A nanobody against a Bacillota family 2 glycosyltransferase

The binder covers a largely hydrophobic surface of a glycosyltransferase family 2 protein from Bacillota, where a β-strand lies between helices. The sequence used may be just one domain of the protein.

Target: MSKVSIIVPIYKVENFLGRCINSIVNQSYKNLEIILVDDGSPDKCGVMIDEYKKSDSRIISLHKKNGGLSDARNYGMKYVTGEYVFFLDSDDYIELDTIEYLVENIKKTMLT

Starting nanobody: QVQLQESGGGLVQAGGSLRLSCAASGTIGYYLYAGWYRQAPGKERELVASIDDGGNIYYADSVKGRFTISRDNAKNTVYLQMNSLKPEDTAVYYCAVAGDFGDHTLWFIIYWGQGTQVTVSS

In silico complex, binder last:
Amino acid sequence: MSKVSIIVPIYKVENFLGRCINSIVNQSYKNLEIILVDDGSPDKCGVMIDEYKKSDSRIISLHKKNGGLSDARNYGMKYVTGEYVFFLDSDDYIELDTIEYLVENIKKTMLT
Amino acid sequence: QVQLQESGGGLVQAGGSLRLSCAASGTIGYYLYAGWYRQAPGKERELVASIDDGGNIYYADSVKGRFTISRDNAKNTVYLQMNSLKPEDTAVYYCAVAGDFGDHTLWFIIYWGQGTQVTVSS
């Protein structure tokens, strides 16, 4: 089963972050590497991702000085070990079967 | 289909130099990222150096000033020049290349090399 690395850059989203992270943790596709990158958030996001790390061993919580979205994504790439990478905005969320669907789509394309 | 061929590893005495090469064959539509990672026994894989499509270069603090990443676009090859090698640099080194799947999709595949052993003796 291929590993999927999900990188979530995080800045000033304390009111949305919980729904985002929970949507990842509860994915039907289980072989995930969940890379949460706190981009120097001034709110509670930094504490929140450290707490989520305690409850799910697939989570890597990272903290850096603010550098913007692109810089935070590149920071997350430092920890990638998966064969697929998915960037998710921290104020968004995904359906339960999103990653499973994407992986299946790639396999169909490779078979044709 | 992209295939990566790594070369240049081996055994070297402390203070020596090695140059790793990673040649990509096949079609890469457009790369977003090329990087060298390493993994020592019992340790997590770590990023050593990377270069992105904007020319931004990263080095891990442990190698800064000693290692240089470069790319030869004509040969579709990524290099890691490793100088002043230390026993702590002993690891399997992996090349990684990520291509763009078009437009603005946030979903992409990373192609990993099979790894090349670097051993630095004291």
């Amino acid at each position: 089963m291929s590993k999927v690395s999900i990188i979530v850059p995080i800045y000033k989203v304390e009111n949305f972050l919980g729904r985002c992270i929970n949507s990842i943790v509860n994915q039907s596709y289980k072989n995930l590497e969940i890379i949460l990158v706190d981009d120097g958030s001034p709110d509670k996001c930094g504490v929140m991702i450290d707490e989520y790390k305690k409850s799910d061993s697939r989570i890597i919580s990272l903290h850096k000085k603010n550098g913007g979205l692109s810089d935070a994504r590149n920071y997350g790439m430092k920890y990638v070990t998966g064969e697929y990478v998915f960037f998710l905005d921290s104020d968004d969320y995904i359906e339960l079967d999103t990653i499973e669907y994407l992986v299946e789509n790639i396999k169909k394309t490779m078979l044709t | 289909q992209v295939q990566l061929q790594e070369s240049g590893g081996g055994l070297v005495q402390a203070g020596g130099s090695l140059r790793l090469s990673c040649a990509a064959s096949g079609t890469i539509g457009y790369y977003l990222y090329a990087g060298w990672y390493r993994q020592a026994p019992g340790k997590e894989r770590e990023l050593v150096a990377s270069i992105d499509d904007g020319g931004n270069i990263y080095y891990a603090d442990s190698v800064k000033g000693r290692f240089t990443i470069s790319r030869d676009n004509a040969k579709n090859t990524v290099y890691l020049q490793m100088n002043s090698l230390k026993p702590e640099d002993t690891a399997v080194y992996y090349c990684a290349v990520a291509g763009d799947f078009g437009d603005h999709t946030l979903w992409f595949i990373i192609y990993w090399g099979q790894g090349t052993q670097v051993t630095v003796s004291s």

At the outset, the nanobody's CDR3 runs along the target's Tyr84–Phe87 strand and reaches Leu102 and Ile106 on one helix. CDR1, CDR2 and the framework meet Asn74, Met77 and Lys78 on another.

The structures and binding outcomes all come from computational prediction, not measurement. Numbering is sequential along each chain, with no antibody scheme. Substitutions are always in the binder, and the residues they touch are the target's. Each mutant is made from, and compared with, the baseline, the best design so far.

1. The first mutant combines Leu32Tyr in CDR1, Tyr58Phe in CDR2 and Ile109Arg in CDR3. Leu32 has no stable contact, Tyr58 rests on Lys78, and Ile109 touches Tyr84 and Ile106. Predicted affinity increases, and this becomes the baseline. Tyr32 hydrogen-bonds to Asn74 and lies against Phe87, while Phe58 keeps Lys78 and Arg109 keeps Tyr84. The binder's Phe101 also gains Tyr84 and Ile106. Tyr32 plausibly helps by offering both a ring and a hydroxyl, but its contribution is not isolated.

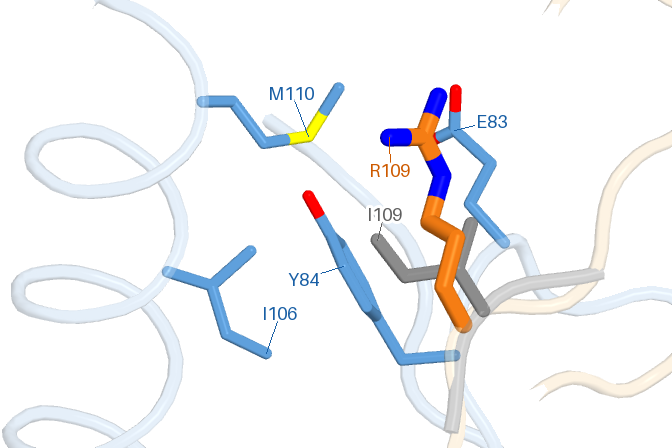
Ile109Arg beside the target's Glu83, Tyr84, Ile106 and Met110, with the old side chain gray, the new one orange and target residues blue. Here and below, any dashes link polar atoms that lie close in one sampled model; the discussion ignores those that don't recur across predictions.

2. Tyr33His, Phe58Ile and Ile110Ser come together. Tyr33 touches Met77 and Phe58 touches Lys78. Ile110 sits among Val80, Glu83, Tyr84 and Val85, with a backbone hydrogen bond to Glu83. The mutant ranks far lower, and the model cannot place it reliably. A small polar serine seems ill suited to that mostly nonpolar site, although any of the substitutions could contribute.

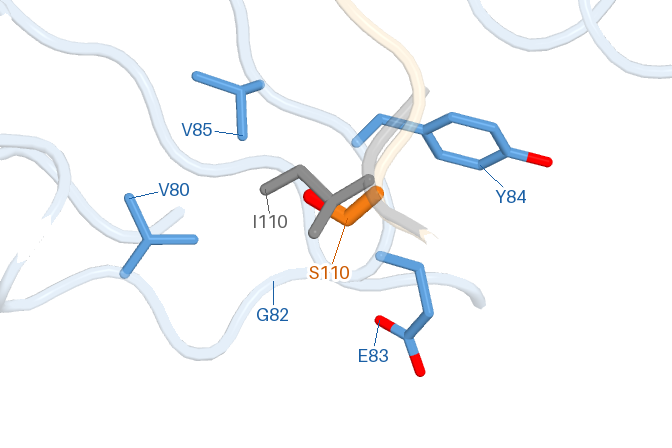
Ile110Ser with the target's Val80, Glu83, Tyr84 and Val85.

3. Tyr33His alone changes the ring lying on Met77. Predicted binding is essentially unchanged, so the baseline stays. Histidine still touches Met77, though the binder's Phe101 loses Tyr84. A smaller ring apparently suffices, which points to positions 58 and 110, or the combination, as the previous mutant's problem.

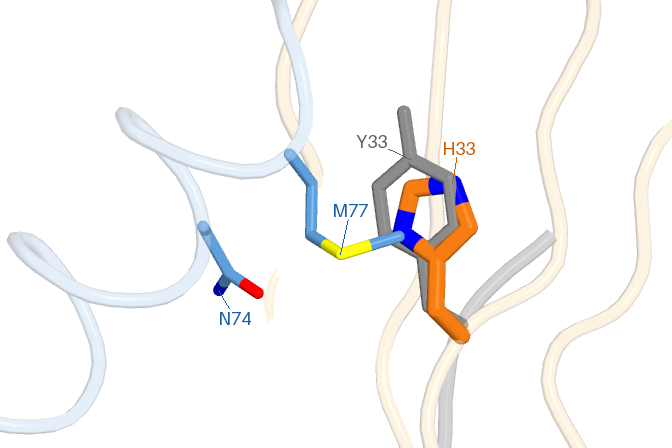
Tyr33His near the target's Asn74 and Met77.

4. Phe108Asn replaces a CDR3 ring that lies against Val85 and Phe87, at a position whose backbone hydrogen-bonds to Val85. The predicted effect is strongly negative, and no dependable binding mode emerges. Asparagine could make the same backbone bond, so the likely loss is the ring's cover of this hydrophobic patch.

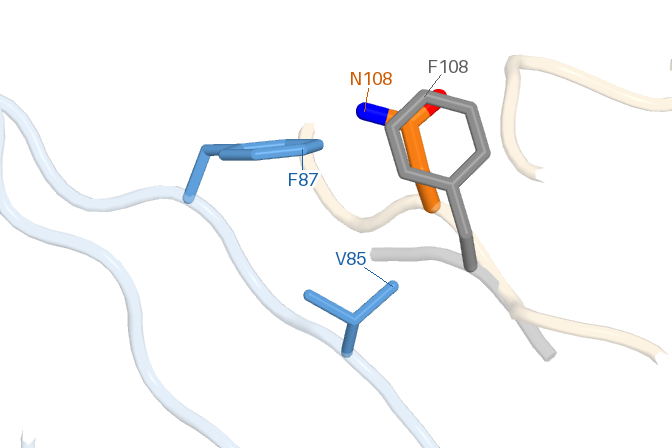
Phe108Asn beside the target's Val85 and Phe87.

5. Tyr32Phe removes the hydroxyl from a residue contacting Asn74 and Phe87, and Arg109Phe replaces a side chain lying on Tyr84. The pair is predicted to impair binding. Phe109 keeps Tyr84, but Phe32 has no lasting contact, and the binder's Phe101, Leu106 and Trp112 lose some packing. The hydroxyl may have held residue 32 in place, though the arginine could matter too.

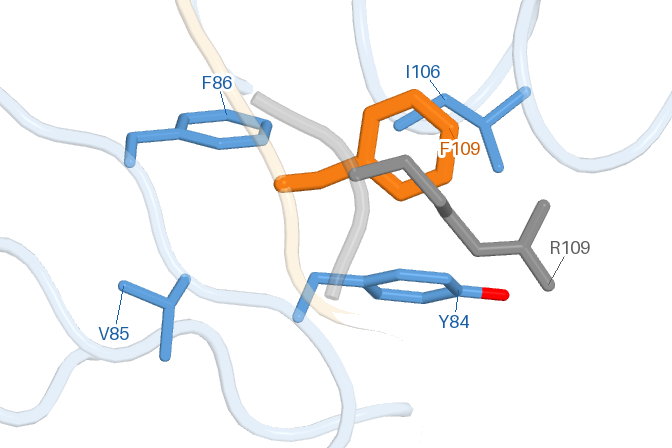
Arg109Phe with the target's Tyr84, Val85, Phe86 and Ile106, the old binder overlaid on the new pose.

6. Ile110Leu moves the branch point of the side chain nestled among Val80, Glu83, Tyr84 and Val85. This mutant ranks higher and is carried forward. Leucine keeps only the Val85 packing and the backbone bond to Glu83, but the framework gains contacts: Arg45 with Thr81, Trp112 with Glu83, and Leu47 through a backbone bond to Lys78. Despite some lost CDR3 packing, leucine's shape may let the whole nanobody settle better.

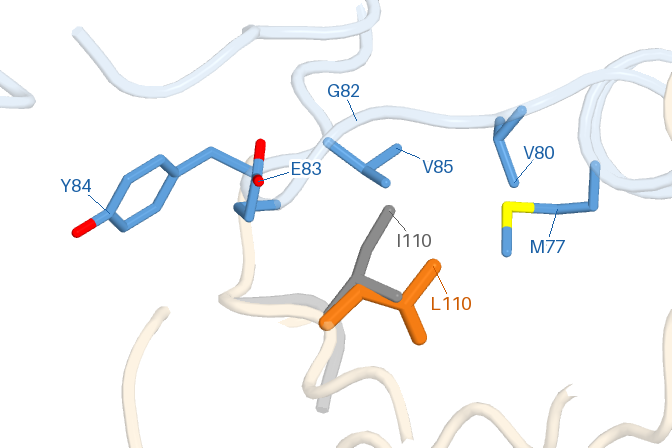
Ile110Leu among the target's Met77, Val80, Glu83, Tyr84 and Val85.

7. Trp107Leu is paired with Leu110Phe. Trp107 lies on Phe86 and Ile106, while Leu110 touches Val85 and bonds to Glu83. Predicted affinity decreases sharply. Yet Leu107 adds Tyr84, Leu102 and Val103, and Phe110 adds Met77 and Val80. The recently gained Arg45 and Leu47 contacts disappear, as does the backbone bond from the binder's Leu106 to Phe87. Touching more residues may not compensate for disturbed strand pairing.

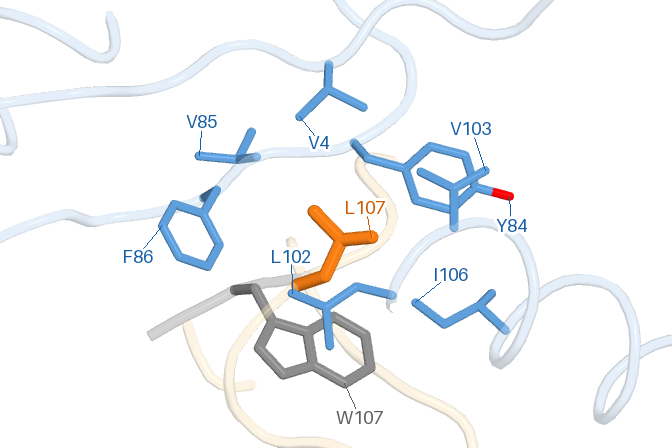
Trp107Leu with the target's Tyr84, Phe86, Leu102, Val103 and Ile106.

8. Leu106Asn puts a polar side chain where the binder hydrogen-bonds, backbone to backbone, with Phe87. The ranking hardly moves, and leucine stays. Asparagine preserves the bond, suggesting that this position works mainly through its main chain.

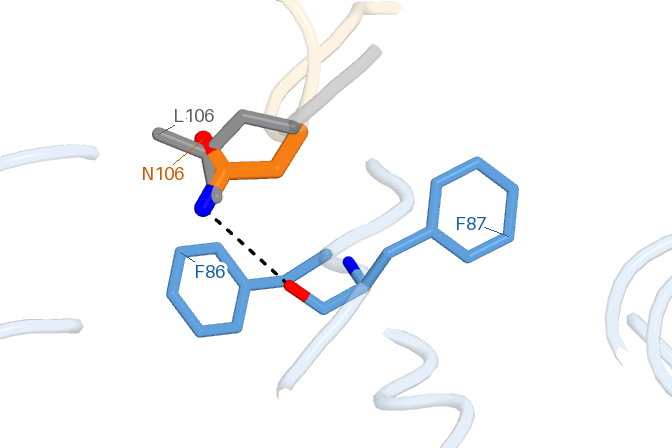
Leu106Asn beside the target's Phe86 and Phe87.

9. Phe108Tyr adds a hydroxyl to the ring now touching Met77, Val85 and Phe87. The predicted effect is negative. Tyrosine keeps Phe87 and the backbone bond to Val85 but loses the packing on Met77 and Val85. The binder's Asp52 gains a hydrogen bond to Asn74, while Arg45, Leu47 and Trp112 lose contacts. In this background, the hydroxyl may push the ring off part of the patch.

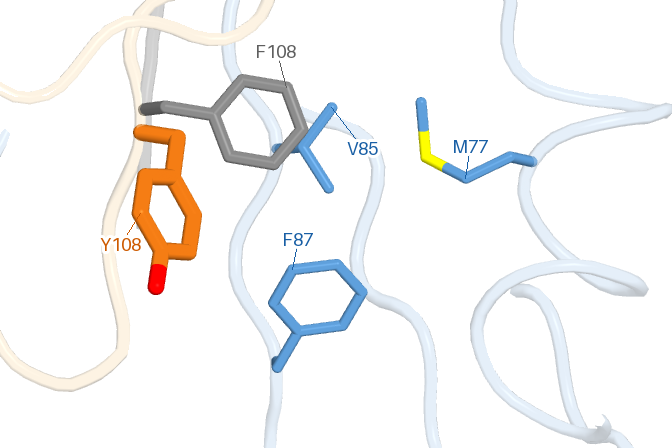
Phe108Tyr with the target's Met77, Val85 and Phe87.

10. Gly99Asp introduces a charge at a CDR3 position with no persistent target contact. The predicted effect is neutral, and the baseline is kept. The binder's Leu106 regains packing on Phe87, but aspartate itself stays clear of the target, which probably explains the tolerance.

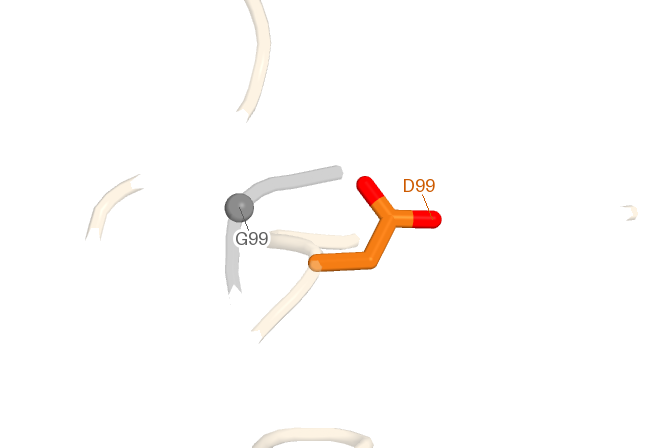
Gly99Asp, with no target residue close enough to draw.

11. Phe58Asp, Trp107Leu and Arg109Ile replace residues touching, respectively, Lys78, Phe86 with Ile106, and Tyr84 with Met110. Together they are predicted to impair binding severely. Asp58 forms a salt bridge with Lys78, and Leu107 and Ile109 find hydrophobic partners, but the pose shifts and the binder's Arg45, Leu47 and Phe108 lose contacts. Both Leu107 mutants rank far lower, hinting that tryptophan's broad ring matters, though neither isolates it.

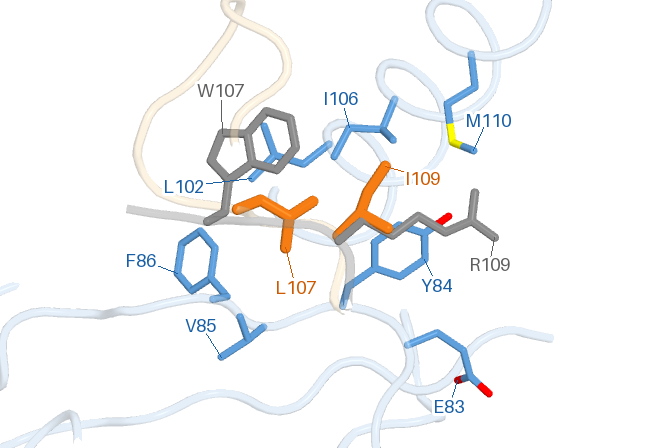
Trp107Leu and Arg109Ile near the target's Tyr84, Phe86, Leu102, Ile106 and Met110.

12. Tyr33Trp enlarges the ring resting on Met77. The mutant ranks lower. Tryptophan still touches Met77, so the contacts do not explain the result. Since histidine is tolerated, the extra bulk may be the difficulty.

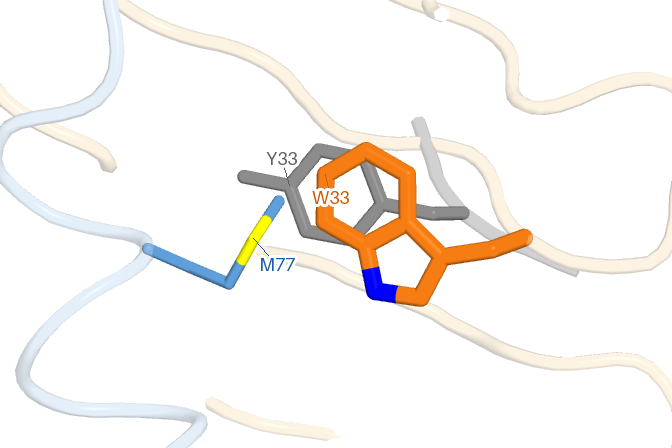
Tyr33Trp beside the target's Met77.

13. Thr105Arg, Phe108Tyr and Arg109Lys all fall in CDR3. Thr105 makes a backbone hydrogen bond to Arg73, Phe108 covers Met77, Val85 and Phe87, and Arg109 touches Tyr84 and Met110. Predicted affinity decreases. Lys109 forms a salt bridge with Glu83, but Arg105 loses its hold on the target. Tyr108 and the framework shed the same contacts as in mutant 9, so the tyrosine may account for much of the decline.

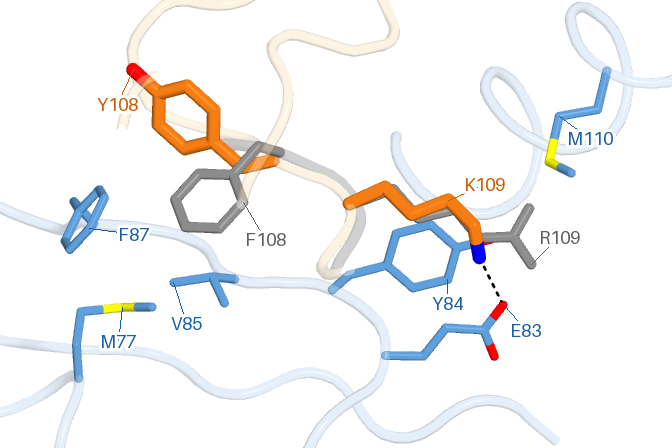
Phe108Tyr and Arg109Lys with the target's Met77, Glu83, Tyr84, Val85 and Phe87.

14. Asn56Leu and Phe101Val accompany Phe108Tyr. Asn56 has no regular partner, Phe101 touches Met110, and Phe108 sits on its hydrophobic patch. This combination is predicted to impair binding. Leu56 reaches Ser70 and Val101 reaches Ile106, but Tyr108 again gives up packing on Met77 and Val85. The new peripheral contacts apparently cannot offset that central loss.

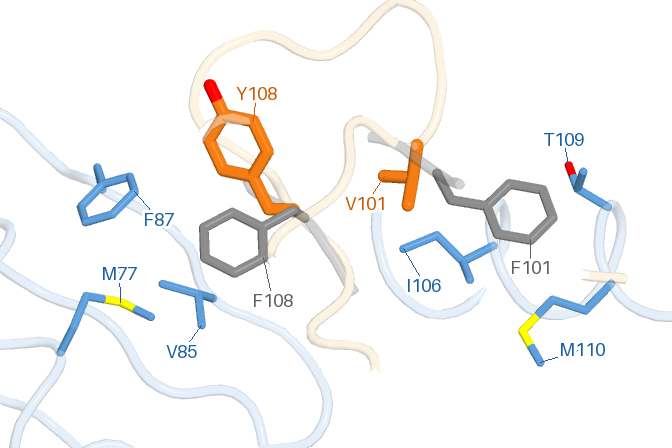
Phe108Tyr and Phe101Val near the target's Met77, Val85, Phe87, Ile106 and Met110.

15. Phe58Lys, Phe108Ala and Arg109Leu alter the residues on Lys78, on the Met77–Val85–Phe87 patch, and on Tyr84 and Met110. The mutant ranks much lower, with no trustworthy pose. Losing the ring at 108 echoes mutant 4, and Lys58 might also repel Lys78, but the effects cannot be separated.

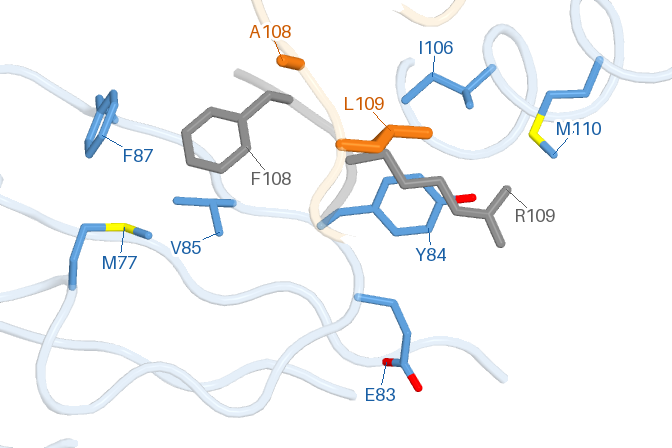
Phe108Ala and Arg109Leu near the target's Met77, Tyr84, Val85 and Phe87, with the mutant overlaid on the earlier pose.

16. Ala98Leu joins Phe101Val and Phe108Tyr. Ala98 makes no sustained contact, Phe101 touches Met110, and Phe108 covers Met77, Val85 and Phe87. The mutant is predicted to improve binding and becomes the baseline. Leu98 lies on Met77, Val85 and Phe87, Tyr108 retains Phe87 and its backbone bond, and Val101 meets Ile106. The binder's Arg45, Asp52 and His104 engage Val80, Asn74 and Leu102 respectively, while Phe58 leaves Lys78. Mutant 14 differs only in having Asn56Leu in place of Ala98Leu, which suggests that Leu98 helps by covering what Tyr108 leaves bare.

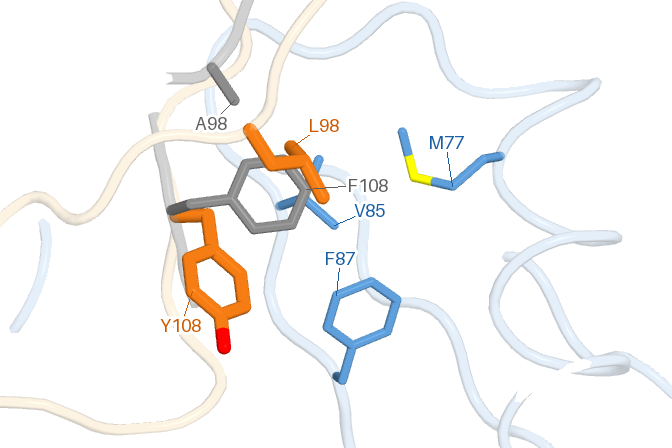
Phe108Tyr and Ala98Leu with the target's Met77, Val85 and Phe87.

17. Phe58Met and Gly99Asp change two residues that now lack stable target contacts. The predicted effect is positive, and both are kept. Met58 lies against Asn74, Tyr75 and Lys78, probably because its flexible chain can follow the helix surface. Asp99 still has no partner and was neutral on an earlier baseline, making methionine the likelier contributor.

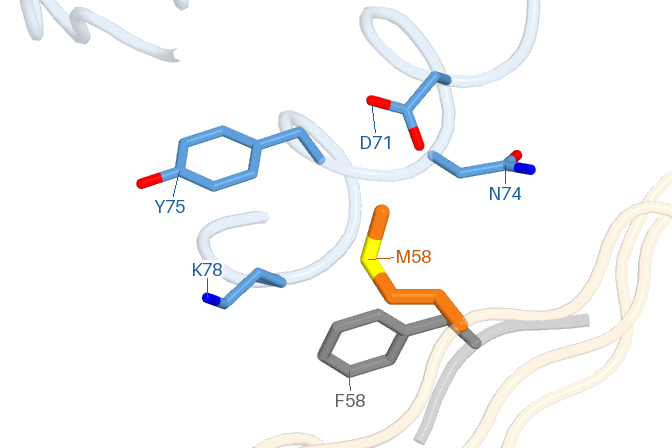
Phe58Met with the target's Asp71, Asn74, Tyr75 and Lys78.

Mutant 17 is the best design overall, ranking far above the start with a confidently predicted interface. Relative to the start, it carries Leu32Tyr, Tyr58Met, Ala98Leu, Gly99Asp, Phe101Val, Phe108Tyr, Ile109Arg and Ile110Leu.

Final nanobody: QVQLQESGGGLVQAGGSLRLSCAASGTIGYYYYAGWYRQAPGKERELVASIDDGGNIMYADSVKGRFTISRDNAKNTVYLQMNSLKPEDTAVYYCAVLDDVGDHTLWYRLYWGQGTQVTVSS

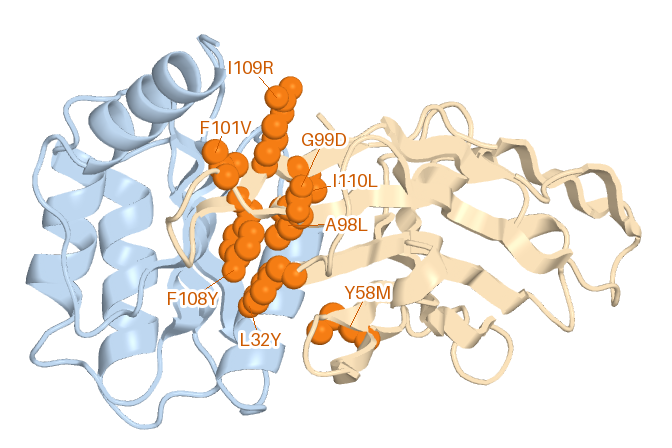
The final complex, with the target pale blue, the binder pale orange and side chains that differ from the start as orange spheres.

For this target, the predictions favor a CDR3 paired with the exposed strand, through backbone bonds from binder positions 106, 108 and 110 to Phe87, Val85 and Glu83. The target's Met77–Val85–Phe87 patch wants hydrophobic cover: an aromatic ring at binder position 108, with tyrosine favored only alongside Leu98. The binder's Trp107 spans the surface from Phe86 to Leu102 and Ile106, leucine suits position 110, and Arg109 can both lie on Tyr84 and pair with Glu83. Toward the target's Asn74–Lys78 helix, the favored binder residues are tyrosine at 32, a modest ring at 33 and methionine at 58, while positions 99 and 106 tolerate polar side chains.

The predictions argue against small or polar replacements for the ring at 108 and against tryptophan at 33. Less certainly, they disfavor leucine at 107 and serine or phenylalanine at 110. An extra salt bridge or a wider spread of contacts is not enough to raise predicted affinity when the central packing or strand pairing suffers.